Target, a 4Fe-4S dicluster domain-containing protein from Thermoprotei: MGTAVKSASIEVSAESKVLVHDNSKCTACTTCMIACSMKHFGVADYEKSFIKIIFNPVVKAFEAAYCHHCDEPYCLNICPVDAIYKDKLSDGTVIVRISTLKCIGCGSCRLACPMSIPHEDPVMRVAVKCDLCDGDPECVKACPTQALRFVPRSEALNFLKKVYGW

Starting nanobody, numbered sequentially: QVQLVESGGGMVQPGGSLRLSCAASGFTSSNPGMSWVRRAPGKGPEWVSTINYQGDWTSYADSVKGRFTISRDNAKNTLYLQMNSLKPEDTALYYCARESSEYYRKYFAHWGQGTQVTVSS

Predicted structure:
């Protein structure tokens, strides 16, 4: 097994951007899912999208499941071959990536993720997940109501406190 | 478009050292992980090492751990592989590769032409 040095020392700053979803603006048009699948797979296929729009009947709202690029990623910690790592984009945004060259396709990362974001791609037989489109998320650009935004973490935290009581 | 050009290969005796370079051009704002992959005569591709953009995460195949060191200089857009204590089984064509998230394209479109390393007495 190859030895990896995990990226545990990467600090997350307030300038790091994150995805947020305002479910009060979401119309469930699913254009974001199509944009994601077109970007990463070249086809319009809801099942290939990393972002999912889900109706929650308890709160009677459409919610989005998407990768949070977590500070302490469960997917990273469970990977038996250490194929998952943290990195920074040029604007300082922290992301969690999967090396498809090292991945063995075991599926542990999907089972460990609370949002089940990592998928096995059946053609490539490796795990794949959201990578923020390298800092230019197609899902955000495709959202007609701006329910999806890609904003600095400080702005995202203020929004989440106001909308969801965080 | 990103182009990848490997260099630094050559002939060396067992126990010797070489330093491979990979020059990347075609600048974008993307910050890819980069890898070294090698292909020995009569064998398929073998992953050797990967480094993230920040340079603070590295990973190595067991066969090269402790002997090879991957590094990068982002100001020069250059990837390096320092190979020490070389063995005859390290003889291969070495490629640098960029990780891609466009899965409908073949990986090989993001590989350089390779640089030959030959370890023999």

All structures and binding effects here are computed predictions, not measurements.

## Mutant 1: Thr58

The binder gets lysine in place of Thr58, a CDR2 residue that hydrogen-bonds backbone to backbone with target Val5. Predicted binding is about the same, and the starting design remains the baseline. Lys58 makes no lasting contact, suggesting that this bond is dispensable.

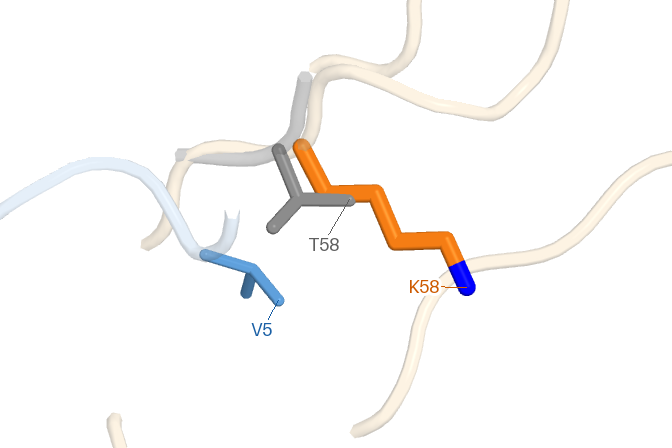
Lysine (orange) in place of Thr58 (gray), with target Val5 (blue). The close-ups each come from a single predicted structure, whose polar contacts are dashed; the description keeps to bonds found in a majority of the models.

## Mutant 2: Trp57

Isoleucine goes in place of Trp57 in CDR2, which lies against target Ala4, Lys6, Ser7 and Tyr85 and hydrogen-bonds to Val5's backbone. Predicted affinity falls sharply. The binder can no longer be placed reliably, probably because a smaller, branched side chain cannot cover the indole's broad footprint.

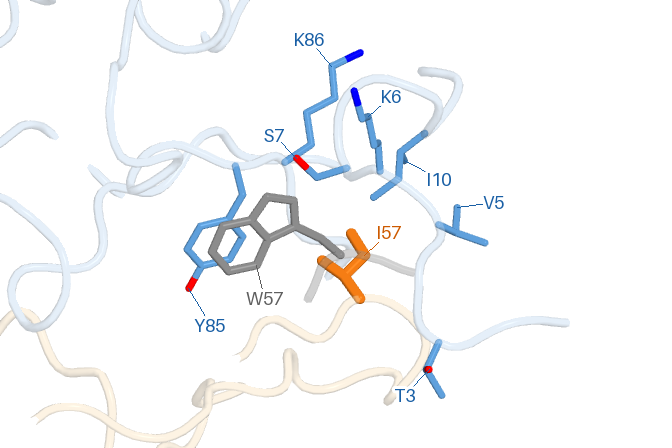
Isoleucine in place of Trp57, with target Val5, Lys6, Ser7 and Tyr85.

## Mutant 3: Tyr103

CDR3 takes asparagine in place of Tyr103, which touches target His40, Phe41, Met124 and Val128. Computed binding hardly moves. Asn103 loses that packing but keeps a backbone hydrogen bond with target His40, while binder Tyr104 reaches target Met124, perhaps compensating.

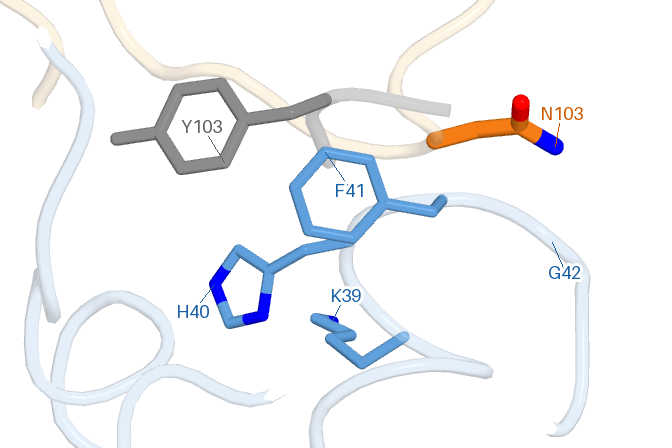
Asparagine in place of Tyr103, the old binder overlaid on the new pose, with target His40 and Phe41.

## Mutant 4: Ser101

The swap is glutamine in place of Ser101, a CDR3 residue hydrogen-bonded to target Asp131. Predicted affinity is essentially level. The longer amide bonds to both Asp131 and Asp134 on the target, and binder Phe108 gains packing. Losses elsewhere, including binder Glu102's salt bridge to target Lys39, may cancel these gains.

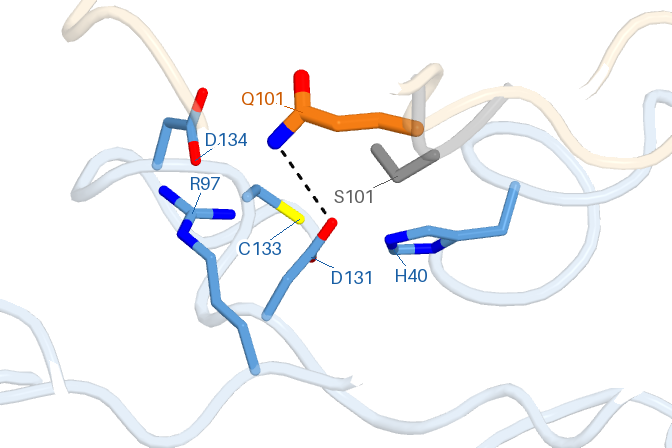
Glutamine in place of Ser101, with target Asp131 and Asp134.

## Mutant 5: Gln54 and Thr58

CDR2 receives leucine in place of Gln54 and methionine in place of Thr58. Gln54 rests on target Lys88, and the two old residues make backbone bonds to target Asp87 and Val5, respectively. Predicted binding shows little change. Both bonds disappear and Met58 only grazes the target, but Leu54 still meets Lys88, which may suffice.

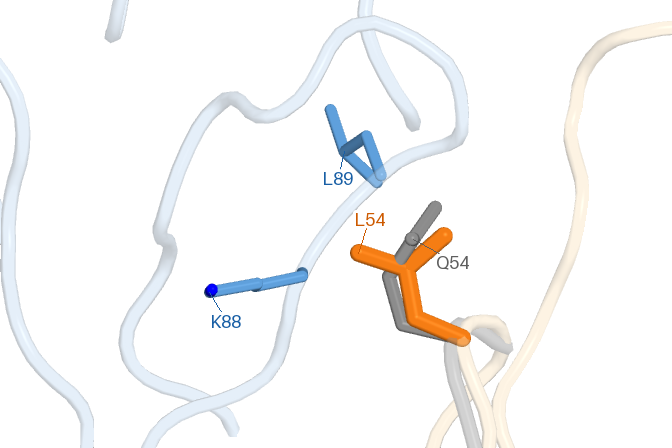
Leucine in place of Gln54, the old binder overlaid on the new pose, with target Lys88 and Leu89.

## Mutant 6: Thr50 and Asp56

This mutant has histidine in place of Thr50 and valine in place of Asp56, both in CDR2. Thr50 brushes target Ser99, and Asp56 contacts target Ile10. Computed binding goes down steeply, and no dependable pose emerges. Histidine may crowd the interface, or valine may distort the loop; their effects cannot be separated.

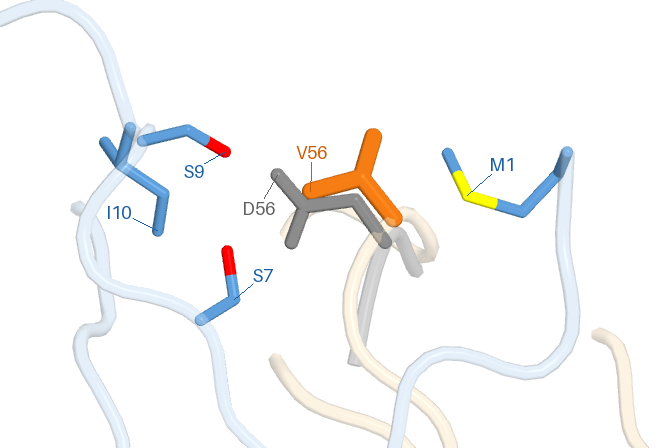
Valine in place of Asp56, with target Ser7, Ser9 and Ile10.

## Mutant 7: Lys106

Glutamate in place of Lys106 reverses a CDR3 charge that has no stable target contact. Predicted binding is stronger, and this mutant becomes the baseline. Glu106 has no partner either, but binder Phe108 now meets target Thr100, Asp121 and Met124. The benefit seems indirect, perhaps through loop shape or longer-range electrostatics.

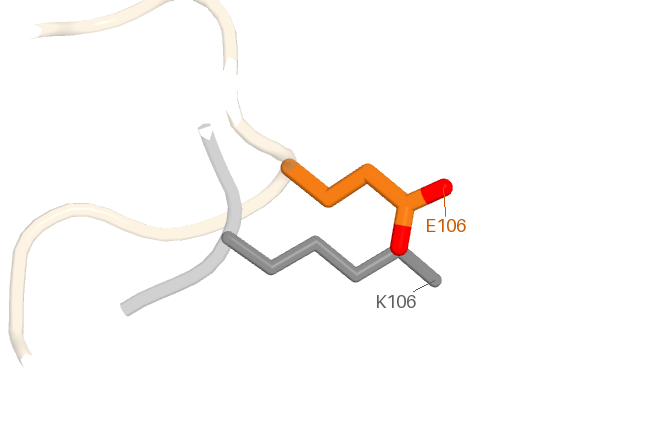
Glutamate in place of Lys106, with no target residue near enough to draw.

## Mutant 8: Ser29 and Asn31

CDR1 gets proline in place of Ser29 and glycine in place of Asn31. Ser29 skims target Asp134, while Asn31 touches target Leu89 and bonds through its backbone to target Arg97. Predicted affinity rises greatly, and both swaps join Glu106 in the baseline.

Pro29 makes no persistent contact, and Gly31 keeps the backbone bond. Between them, Ser30 settles against target Leu89 and Ser90 and adds its own backbone bond to Arg97. Proline's rigidity, glycine's freedom to bend, or both may seat the loop more closely.

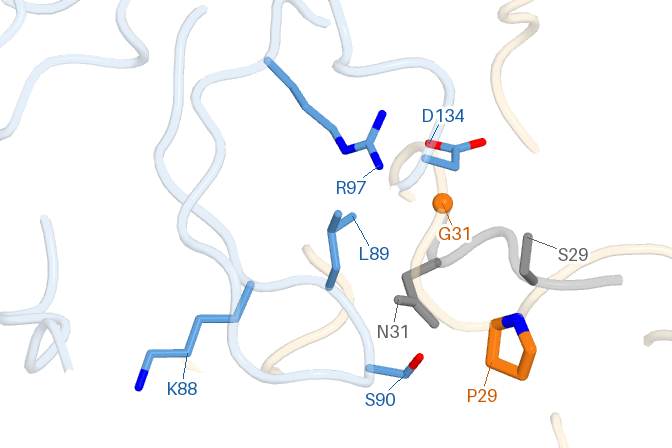
Proline in place of Ser29 and glycine in place of Asn31, with target Leu89, Ser90 and Arg97.

## Mutant 9: Ser30

Arginine goes in place of Ser30, which nestles against target Leu89 and Ser90 and hydrogen-bonds to Ser90 and Arg97. The swap is predicted to weaken binding. Arg30 makes only glancing contacts, suggesting that it is too long for the niche serine fills.

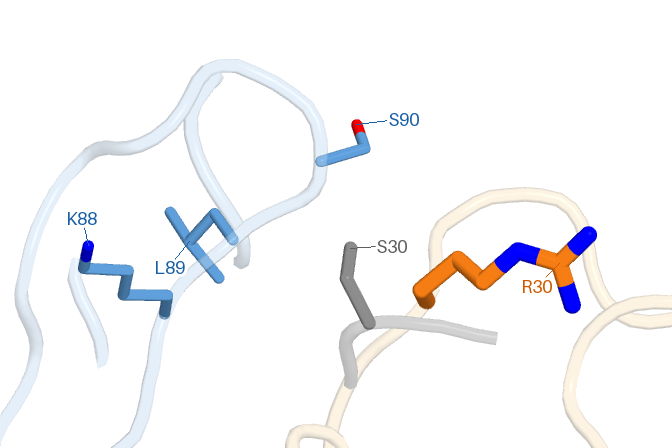
Arginine in place of Ser30, with target Lys88, Leu89 and Ser90.

## Mutant 10: Ser30 and Gly31

Asparagine stands in place of both Ser30 and Gly31, whose backbones bond to target Arg97. By the model, this mutant is much less likely to bind. Asn30 hydrogen-bonds to target Ser90 and touches Asp134, but both Arg97 bonds vanish. The larger side chains probably displace the loop.

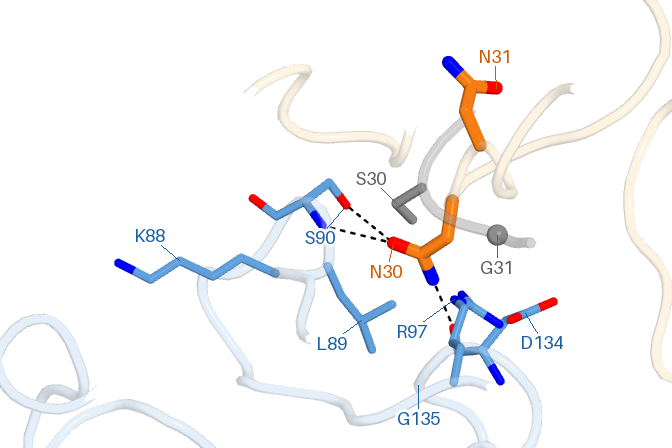
Asparagine in place of Ser30 and Gly31, with target Ser90, Arg97 and Asp134.

## Mutant 11: Ser35

Threonine in place of Ser35 adds a methyl group where CDR1 just reaches target Leu101. Computed binding goes down. Thr35 now packs against Leu101, but binder Tyr103 and Tyr107 lose target Met124 and Val123, respectively. The extra bulk may nudge CDR3 out of position.

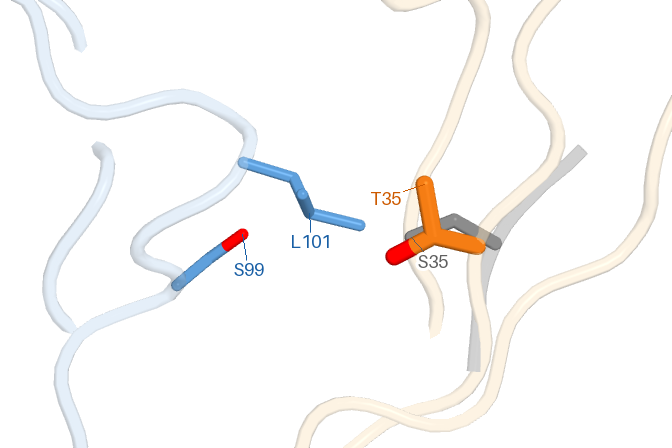
Threonine in place of Ser35, with target Ser99 and Leu101.

## Mutant 12: Gly31 and Gln54

The swaps are asparagine in place of Gly31, which bonds to target Arg97, and isoleucine in place of Gln54, which contacts target Asp87 and Lys88. Predicted binding is far weaker. Ile54 preserves glutamine's contacts, whereas Asn31 trades Arg97 for the backbone of target Lys88, making it the likelier cause.

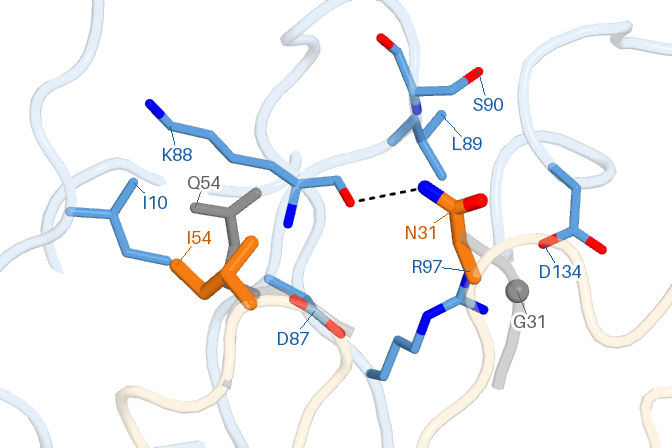
Asparagine in place of Gly31 and isoleucine in place of Gln54, with target Asp87, Lys88 and Arg97.

## Mutant 13: Gly31

The only swap is asparagine in place of Gly31, whose backbone holds target Arg97. Predicted affinity falls a long way. Asn31 merely brushes the target, and binder Glu102's salt bridge is also lost. Glycine itself therefore matters, at least alongside Pro29, plausibly by allowing a close approach that asparagine obstructs.

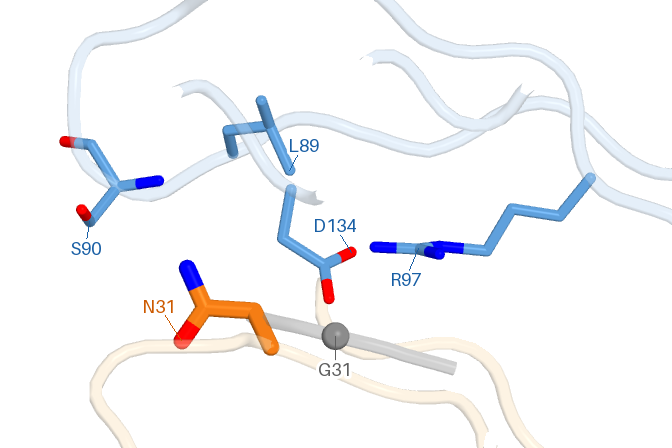
Asparagine in place of Gly31, with target Leu89, Ser90, Arg97 and Asp134.

## Mutant 14: Glu102

CDR3 takes asparagine in place of Glu102, the salt-bridge partner of target Lys39. Predicted binding is weaker. Shorter and neutral, Asn102 scarcely reaches target Lys39 or His40. The missing charge pair is the likely cost, although mutant 4, with gains elsewhere, tolerates its loss.

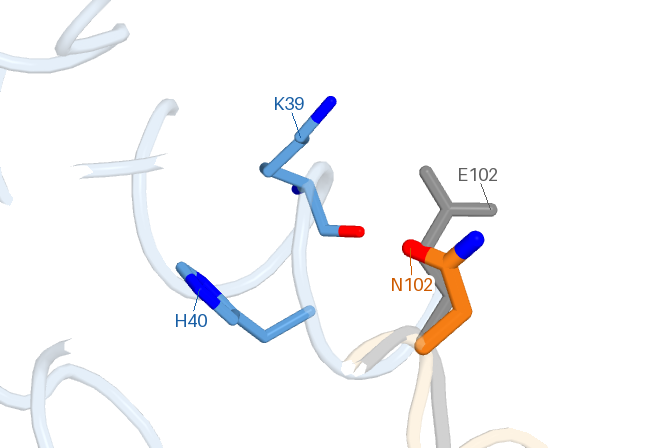
Asparagine in place of Glu102, with target Lys39 and His40.

## Mutant 15: Gly31 and Gln54

This mutant combines asparagine in place of Gly31 with leucine in place of Gln54. Glycine contacts target Arg97, and glutamine target Asp87 and Lys88. Computed binding goes down heavily. Leu54 retains glutamine's contacts, but binder residues 30 and 31 both lose their Arg97 bonds. Given mutant 13, asparagine alone could explain the drop.

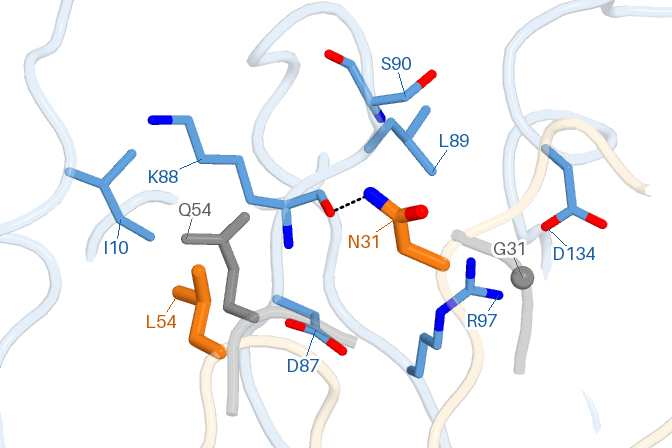
Asparagine in place of Gly31 and leucine in place of Gln54, with target Asp87, Lys88 and Arg97.

## Mutant 16: Gln54 and Asp56

CDR2 gets lysine in place of Gln54, which contacts target Asp87 and Lys88, and threonine in place of Asp56, now only grazing target Ile10. The pair is predicted to weaken binding severely, and the pose becomes uncertain. Lys54 may repel target Lys88, or the loop may resist a beta-branched residue at 56, as mutant 6 also hints.

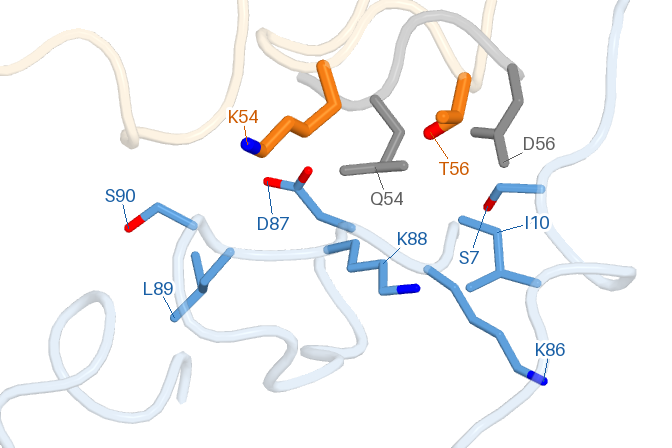
Lysine in place of Gln54 and threonine in place of Asp56, with target Ile10, Asp87 and Lys88.

## What the predictions favor

The best design is mutant 8, carrying Pro29, Gly31 and Glu106. Its interface is confidently modelled, and its predicted binding is far stronger than the starting nanobody's.

Final sequence: QVQLVESGGGMVQPGGSLRLSCAASGFTPSGPGMSWVRRAPGKGPEWVSTINYQGDWTSYADSVKGRFTISRDNAKNTLYLQMNSLKPEDTALYYCARESSEYYREYFAHWGQGTQVTVSS

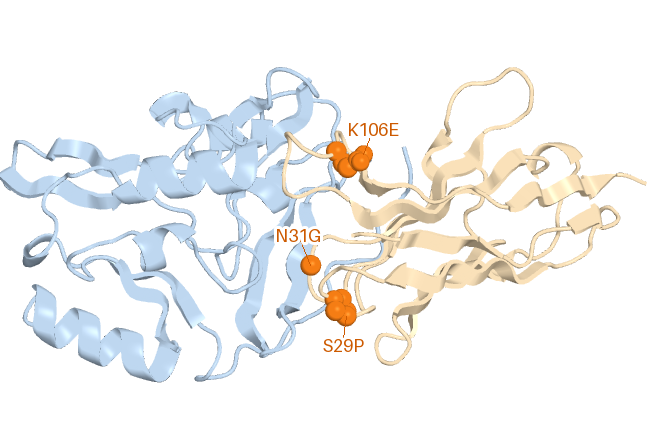
The final complex, target pale blue and binder pale orange, with side chains that differ from the start as orange spheres.

The predictions favor a compact CDR1, with Ser30 against target Leu89 and Ser90, and the backbones of Ser30 and Gly31 bonded to target Arg97. Pro29's separate contribution is untested. In CDR2, they favor the large aromatic Trp57 on target Tyr85, with binder residues 52 to 54 hydrogen-bonding to target Asp87.

In CDR3, the preference is for acidic side chains at 102, facing target Lys39, and at 106, away from direct contact. Binder Glu99 holds target Ser99 to Leu101, and the loop's aromatics cover target His40, Phe41 and Met124, though Tyr103's ring appears replaceable. Binder positions 58 and 101 also tolerate the swaps tried.

The predictions argue against asparagine at binder positions 31 or 102, extra bulk at 30 or 35, and isoleucine at 57. His50 with Val56 and Lys54 with Thr56 are also disfavored, though only tested as pairs.